# Designing a minibinder for the acyl-coenzyme A thioesterase THEM4

The target is acyl-coenzyme A thioesterase THEM4 from Ferrimicrobium.

Target sequence: MGEENCFACGGKNPIGLHLEFDGVDGIVHATYRAEQRFVGWDDVLHGGITATILDEAASYVPYSMGFVTVTARLEVRYSLPIRVDEVLSIEGRFIDRRRNIVQAESVIRDADGVVRASALAKLAVLGERGAEVRGARQFL

Starting binder: GLEEIVEQLEKLIKRLEEMLEEMDTEDVENAKDFARVIYMLAASGVAKGEGGDEALVERLRNLKNKAAKVYEDLVAENQ

Here is the predicted structure of the unmutated complex.
């Protein structure tokens, strides 16, 4: 999923995060090393970057299930700081779908498995990928 | 193009209307979220289309207003 220039997962965005998600059927995973260039305070990753990672992971959930969505709501919990050079495990998982809304959870963990941040997302389904809608970009 | 955007948004409005017909109490927040997304997409279409095909822009404006009305009604009825 994703546009070449997407800040979160786009391969051609020179200032992007370059996240690479892997997964199928509602469970997706990526890794990320926290980078000095995205700090907010001292050596702590900016909370907005943390939220971007969580949103992207949540968005890949319905994508992995064959749907095109846009984020309607993202609730982020910042549990512990993420520091420069830490390697993070990022996971997204399907929770539920009621009609046109998919609910997904995304979580960032450190190397010891400790949760650093998490999000609950509601994603509005625009349609099935390829059959109904080619991508969210056609609307934006 | 813009015509394709209009057609897809018309489909989304129909799905919203179907959702409202069979909605349980627990679906209210999801319906509000879906209406808000449709509003946002229609508003983006209006902005993209300004200066172009006025008939298509007007259809987008009508879709935008319809989504807003649905959202407002859901808020009012479920306060």
């Amino acid at each position: 999923m994703g546009e070449e220039n997407c800040f979160a997962c786009g391969g051609k965005n020179p200032i992007g995060l370059h996240l690479e998600f892997d997964g199928v059927d509602g469970i997706v995973h990526a890794t990320y090393r926290a980078e000095q260039r995205f700090v907010g305070w001292d050596d702590v990753l900016h909370g907005g970057i943390t939220a971007t990672i969580l949103d992207e992971a949540a968005s890949y959930v319905p994508y992995s299930m064959g749907f095109v969505t846009v984020t309607a709501r993202l609730e982020v919990r910042y549990s512990l700081p993420i520091r420069v050079d830490e390697v993070l495990s990022i996971e997204g998982r399907f929770i539920d779908r009621r009609r046109n809304i998919v609910q997904a959870e995304s979580v960032i963990r450190d190397a010891d498995g400790v949760v650093r941040a998490s999000a609950l997302a509601k994603l509005a389904v625009l349609g099935e990928r390829g059959a109904e809608v080619r991508g969210a970009r056609q609307f934006l | 193009g813009l015509e394709e955007i209009v057609e897809q948004l018309e489909k989304l409005i129909k799905r919203l209307e179907e959702m409202l017909e069979e909605m349980d109490t627990e679906d209210v927040e999801n319906a509000k979220d879906f209406a808000r997304v449709i509003y946002m997409l229609a508003a983006s279409g209006v902005a993209k289309g300004e200066g172009g095909d006025e008939a298509l822009v007007e259809r987008l404006r009508n879709l935008k207003n319809k989504a807003a009305k649905v959202y407002e009604d859901l808020v009012a009825e479920n306060q």

All structures and outcomes here are a model's predictions, unverified by measurement.

## Trial 1: glutamine 8 to arginine, asparagine 30 to aspartate

Q: Binder Gln8 touches target Phe139 and hydrogen-bonds to Glu132's backbone; Asn30 meets target Ile101 and hydrogen-bonds to Lys122. True or false: this variant would outperform the starting design.

A: True, it is predicted to, and it becomes the current lead. Arg8 bonds to target Gln138's backbone instead, while Asp30 forms a salt bridge with Lys122. Longer reach, charge pairing or both may help.

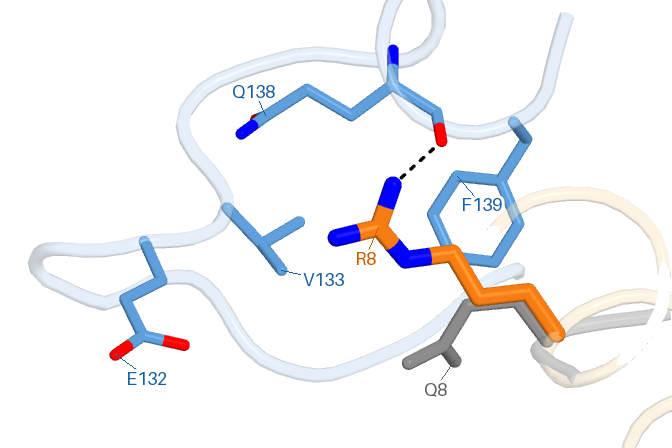
Glutamine 8 to arginine near target Glu132, Gln138 and Phe139, with the old side chain gray, the new orange and the target blue. These views use one predicted model apiece and draw its polar contacts as dashes; some don't hold up in repeat predictions, and the text doesn't count them.

## Trial 2: aspartate 33 to leucine, serine 44 to alanine

Q: Binder Asp33 touches target Ala72 and pairs with Arg73; Ser44 grazes target Leu140. What would these substitutions do to binding?

A: It would likely improve, and both carry forward. Leu33 rests against target Ala72, Arg73 and Lys122, whose nonpolar carbons may repay the lost salt bridge. Ala44 still only grazes Leu140, though it may stabilize the binder's second helix.

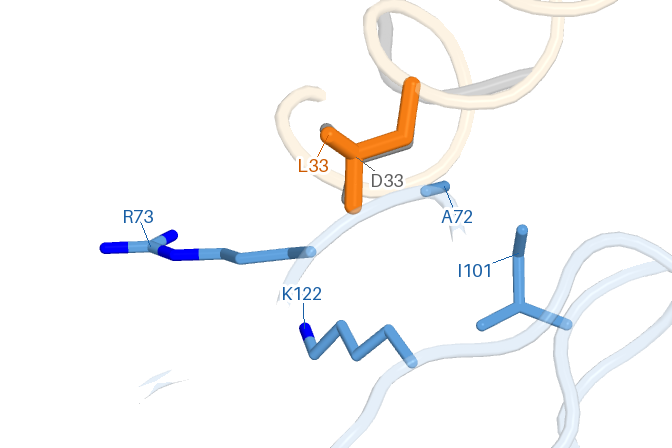
Aspartate 33 to leucine near target Ala72, Arg73 and Lys122.

## Trial 3: glutamate 26 to tryptophan, phenylalanine 34 to isoleucine

Q: Binder Glu26 pairs with target Arg98, and Phe34 lies against target Asn100 and Ala124. Does this variant retain, exceed or fall short of the current lead's binding?

A: It is predicted to fall short. Trp26 finds no lasting contact, and Ile34 touches target Ile101 instead. The lost charge pair and the missing ring could each matter.

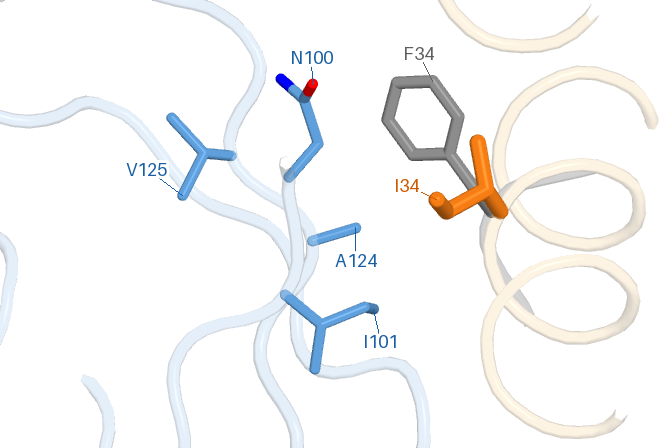
Phenylalanine 34 to isoleucine near target Asn100, Ile101 and Ala124.

## Trial 4: arginine 15 to lysine, glutamate 26 to glutamine

Q: Binder Arg15 hydrogen-bonds to target Asn100 and the backbone of Val125 and Leu126; Glu26 pairs with target Arg98. Would this variant be preferred?

A: No, the current lead is expected to bind better. Lys15 merely touches target Asn100, and neutral Gln26 hardly reaches Arg98. Lysine keeps the charge but apparently cannot replace arginine's fan of hydrogen-bond donors.

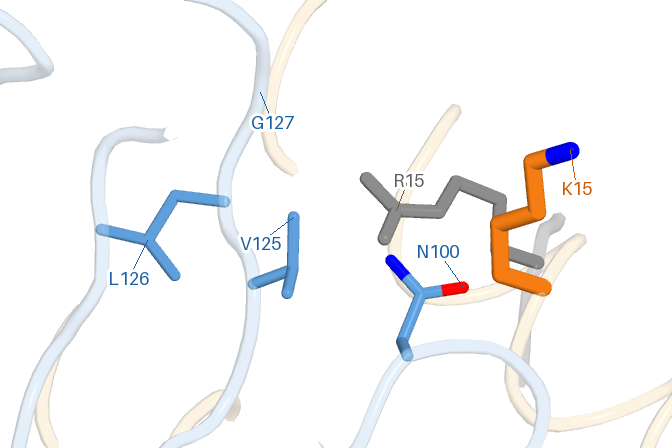
Arginine 15 to lysine near target Asn100, Val125 and Leu126.

## Trial 5: arginine 8 to glutamate, aspartate 30 to asparagine

Q: Binder Arg8 now bonds to the backbone of target Gln138 and Phe139; Asp30 pairs with target Lys122. True or false: this variant would outperform the current lead.

A: False, it is predicted to do far worse. Glu8 cannot donate hydrogen bonds to backbone carbonyls, and Asn30 reduces the salt bridge to a hydrogen bond. Both losses plausibly contribute.

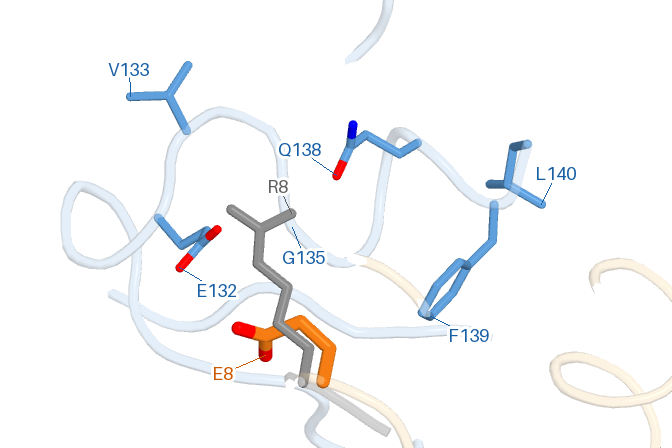
Arginine 8 to glutamate near target Glu132, Gln138 and Phe139.

## Trial 6: arginine 15 to asparagine, aspartate 30 to serine

Q: Binder Arg15 bonds to target Asn100, Val125 and Leu126, while Asp30 pairs with target Lys122. What would happen to binding?

A: It would probably weaken greatly. Asn15 only brushes target Asn100, and Ser30 keeps Ile101 but loses Lys122. Short, neutral side chains seem unable to hold these polar anchors.

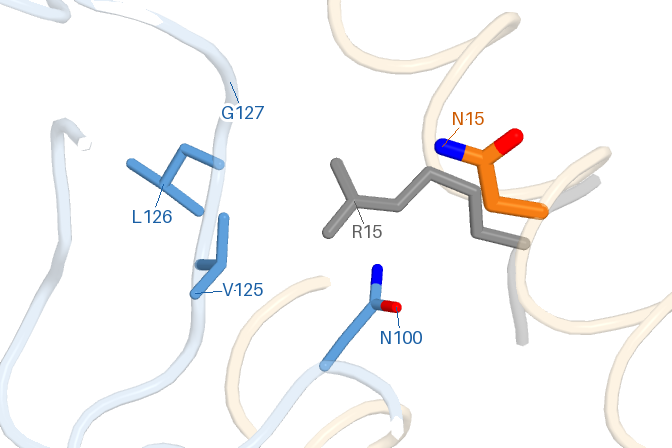
Arginine 15 to asparagine near target Asn100, Val125 and Leu126.

## Trial 7: arginine 8 to histidine, glutamate 26 to tyrosine

Q: Binder Arg8 holds target Gln138 and Phe139; Glu26 pairs with target Arg98. Is the current lead's binding retained, exceeded or not reached?

A: The prediction falls short. His8 shifts to target Ala136 and Leu126's backbone, while Tyr26 makes no consistent contact. As with tryptophan, a ring at 26 seems a poor trade for charge.

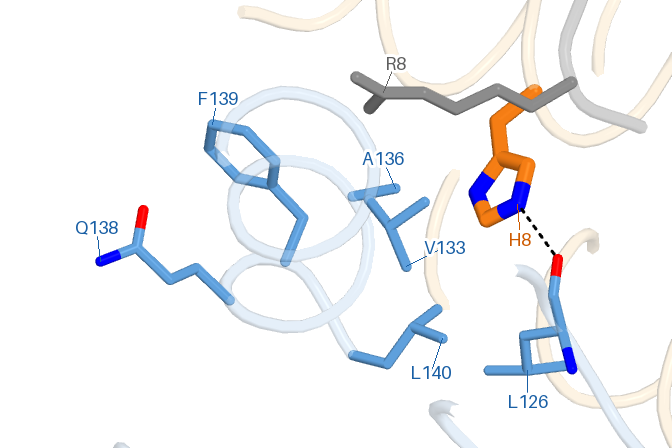
Arginine 8 to histidine near target Leu126, Ala136, Gln138 and Phe139.

## Trial 8: aspartate 24 to serine, aspartate 27 to glycine

Q: Binder Asp24, in a loop, skims target Arg98; Asp27 pairs with both Arg98 and Arg99. Would this variant be preferred?

A: No, the model favors the current lead. Neither new residue stays in touch with the target. The arginines lose acidic partners, and glycine may also loosen the binder's second helix.

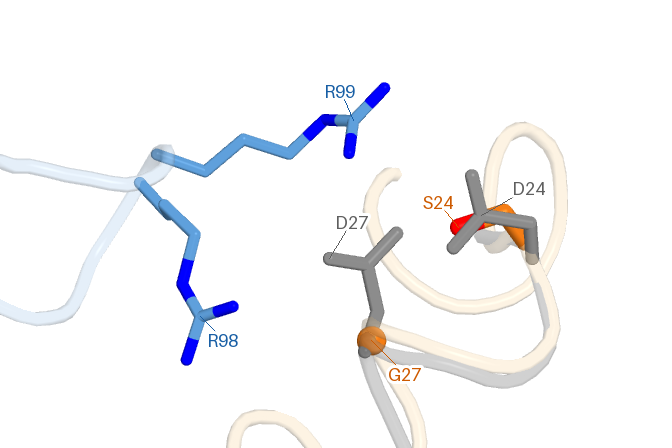
Aspartate 27 to glycine and aspartate 24 to serine near target Arg98 and Arg99.

## Trial 9: methionine 19 to glutamate, leucine 60 to isoleucine

Q: Binder Met19 leans on target Arg99; Leu60, in the third helix, has no regular target contact. True or false: this variant would outperform the current lead.

A: True, by prediction, and both substitutions carry forward. Glu19 still meets target Arg99 and adds a hydrogen bond to Asn100, plausibly suiting this basic loop. Ile60 stays off the interface, so contacts cannot explain any part it plays.

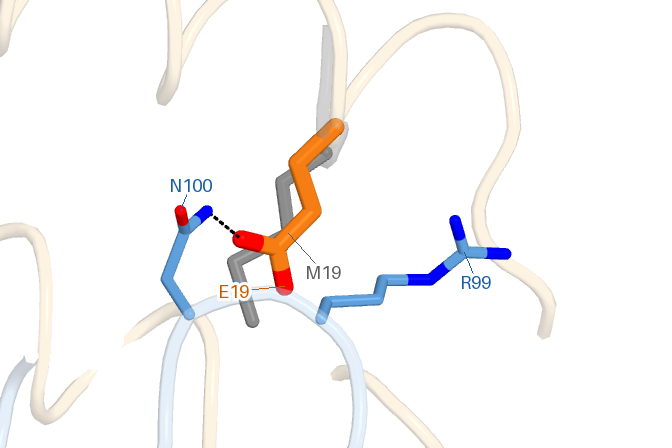
Methionine 19 to glutamate near target Arg99 and Asn100.

## Trial 10: arginine 8 to leucine, leucine 41 to phenylalanine

Q: Binder Arg8 bonds to target Gln138 and Phe139; Leu41 nestles against target Leu126 and Phe139. How would binding respond?

A: It would probably weaken. Phe41 adds target Val70 and Leu140, but Leu8 touches only Ala136, and binder Lys48 loses its bond to Leu140. The extra packing apparently cannot offset the missing hydrogen bonds.

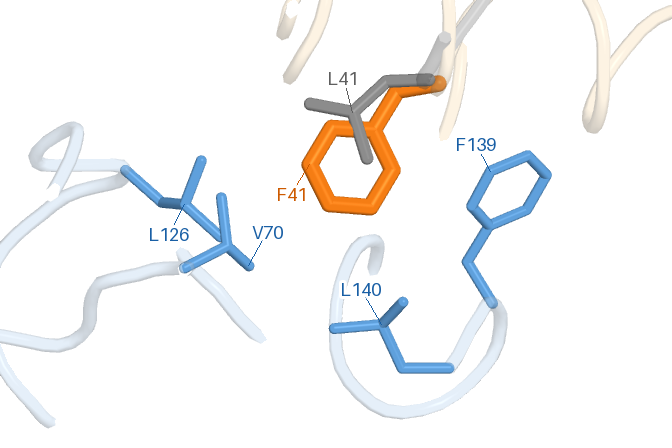
Leucine 41 to phenylalanine near target Val70, Leu126, Phe139 and Leu140.

## Trial 11: arginine 8 to phenylalanine, phenylalanine 34 to methionine

Q: Binder Arg8 grips the backbone of target Gln138 and Phe139; Phe34 now rests on target Asn100. Does this variant retain, exceed or fall short of the current lead's binding?

A: It is computed to fall short. Phe8 spreads across target Leu126, Val133, Gly135, Ala136 and Phe139, and Met34 adds Ile101 and Ala124. Broader contact again seems not to replace Arg8's hydrogen bonds, though Met34 may share responsibility.

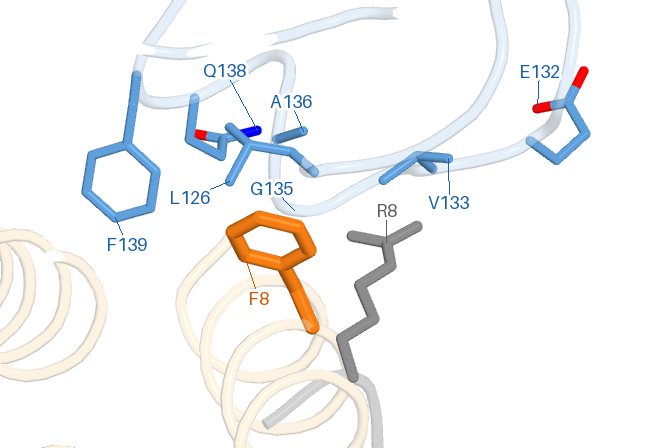
Arginine 8 to phenylalanine near target Leu126, Val133, Ala136 and Phe139.

## Trial 12: leucine 12 to methionine, lysine 48 to glutamine

Q: Binder Leu12 sits against target Leu126 and Phe139; Lys48 hydrogen-bonds to target Leu140's backbone. Would this variant be preferred?

A: No, predicted binding is better for the current lead. Met12 keeps only target Leu126, and Gln48 loses touch. Both changes probably loosen the hold on the target's C-terminal end.

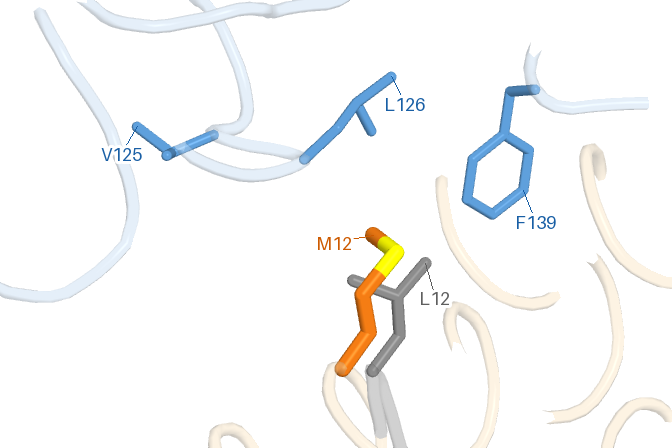
Leucine 12 to methionine near target Leu126 and Phe139.

## Trial 13: glutamate 19 to tyrosine, aspartate 27 to glutamate

Q: Binder Glu19 touches target Arg99 and bonds to Asn100; Asp27 bridges target Arg98 and Arg99. True or false: this variant would outperform the current lead.

A: False, it is expected to underperform. Tyr19 keeps both neighbors but not the hydrogen bond, and Glu27 pairs only with target Arg99. Side-chain length may matter alongside charge at 27.

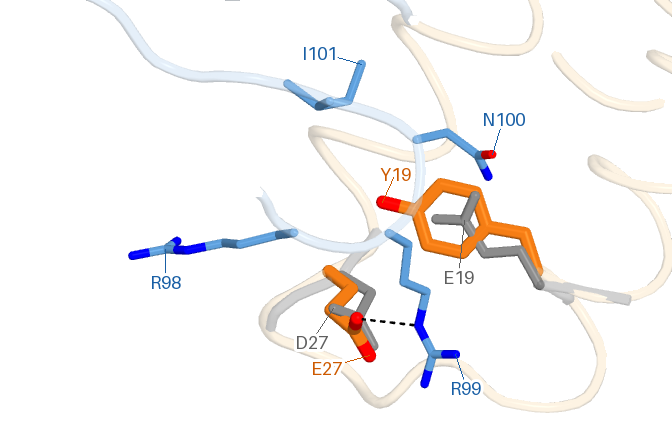
Glutamate 19 to tyrosine and aspartate 27 to glutamate near target Arg98, Arg99 and Asn100.

## Trial 14: glutamate 19 to leucine, leucine 33 to glutamate

Q: Binder Glu19 bonds to target Asn100; Leu33 covers target Ala72, Arg73 and Lys122. What would become of binding?

A: It would probably weaken sharply. Leu19 loses the hydrogen bond, while Glu33 pairs with target Arg73 but leaves Ala72 and Lys122. Echoing trial 2, nonpolar coverage at 33 may be worth more than a salt bridge.

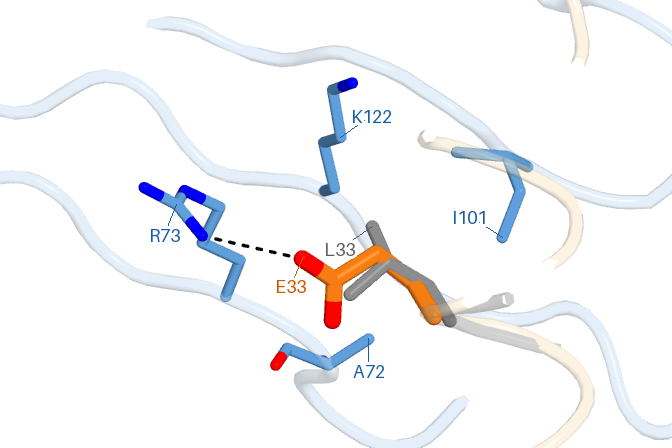
Leucine 33 to glutamate near target Ala72, Arg73 and Lys122.

## Trial 15: arginine 15 to tryptophan, phenylalanine 34 to leucine

Q: Binder Arg15 bonds to target Asn100, Val125 and Leu126, near the like-charged Arg97; Phe34 touches target Asn100. Is the current lead's binding retained, exceeded or not reached?

A: The prediction falls far short. Trp15 touches Arg15's bonding partners without hydrogen-bonding, and Leu34 hardly reaches the target. Those losses seem to outweigh any relief from charge repulsion.

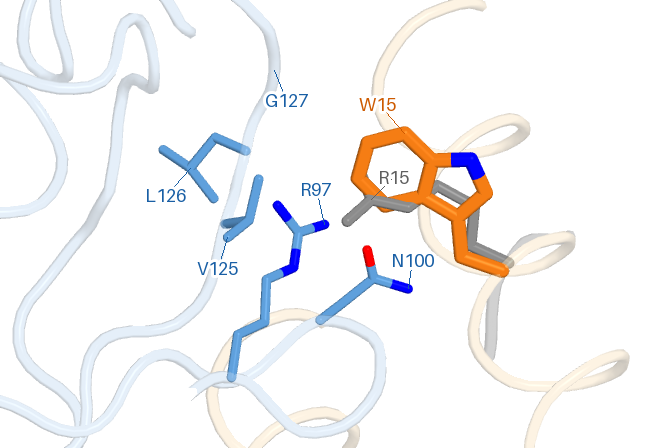
Arginine 15 to tryptophan near target Arg97, Asn100, Val125 and Leu126.

## Trial 16: glutamate 19 to threonine, leucine 33 to arginine

Q: Binder Glu19 meets target Arg99 and Asn100; Leu33 lies on target Ala72, Arg73 and Lys122. Would this variant be preferred?

A: No, the current lead is predicted to bind far better. Both new residues keep the old contacts, including the bond to target Asn100. However, Arg33 puts positive charge beside target Arg73 and Lys122, and Thr19 removes negative charge near Arg99, so electrostatics is the likely cause.

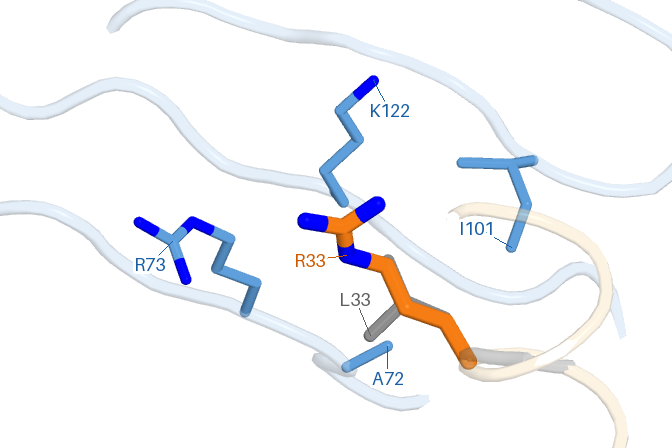
Leucine 33 to arginine near target Ala72, Arg73 and Lys122.

## What this target wants

The best design comes from trial 9 and is predicted to bind far better than the start, with a confidently modelled interface. It carries Arg8, Glu19, Asp30, Leu33, Ala44 and Ile60.

Final binder: GLEEIVERLEKLIKRLEEELEEMDTEDVEDAKLFARVIYMLAAAGVAKGEGGDEALVERIRNLKNKAAKVYEDLVAENQ

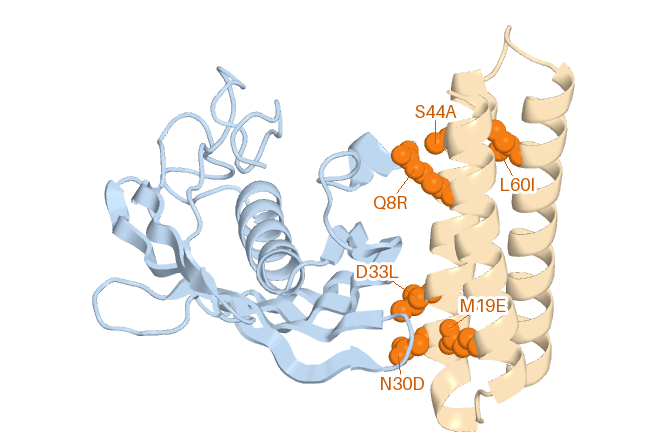
The final complex, with the target pale blue, the binder pale orange and side chains that differ from the start as orange spheres.

Substitutions come in pairs, so each position's role is an inference. The predictions favor long hydrogen-bond donors facing the target's backbone: binder Arg8 for Gln138 and Phe139, Arg15 for Val125 and Leu126, and Lys48 for Leu140.

They also favor acids at binder positions 19, 22, 24, 26 and 27, around the target's Arg98 to Asn100 stretch, and aspartate at 30 for target Lys122. Nonpolar residues complete the interface: binder Leu12 and Leu41 on target Leu126 and Phe139, Leu33 and Val37 around Ala72, and Phe34 on Asn100.

The predictions disfavor replacing either anchoring arginine, even for broader contact, stripping acids from around the basic loop, and placing either charge at binder position 33.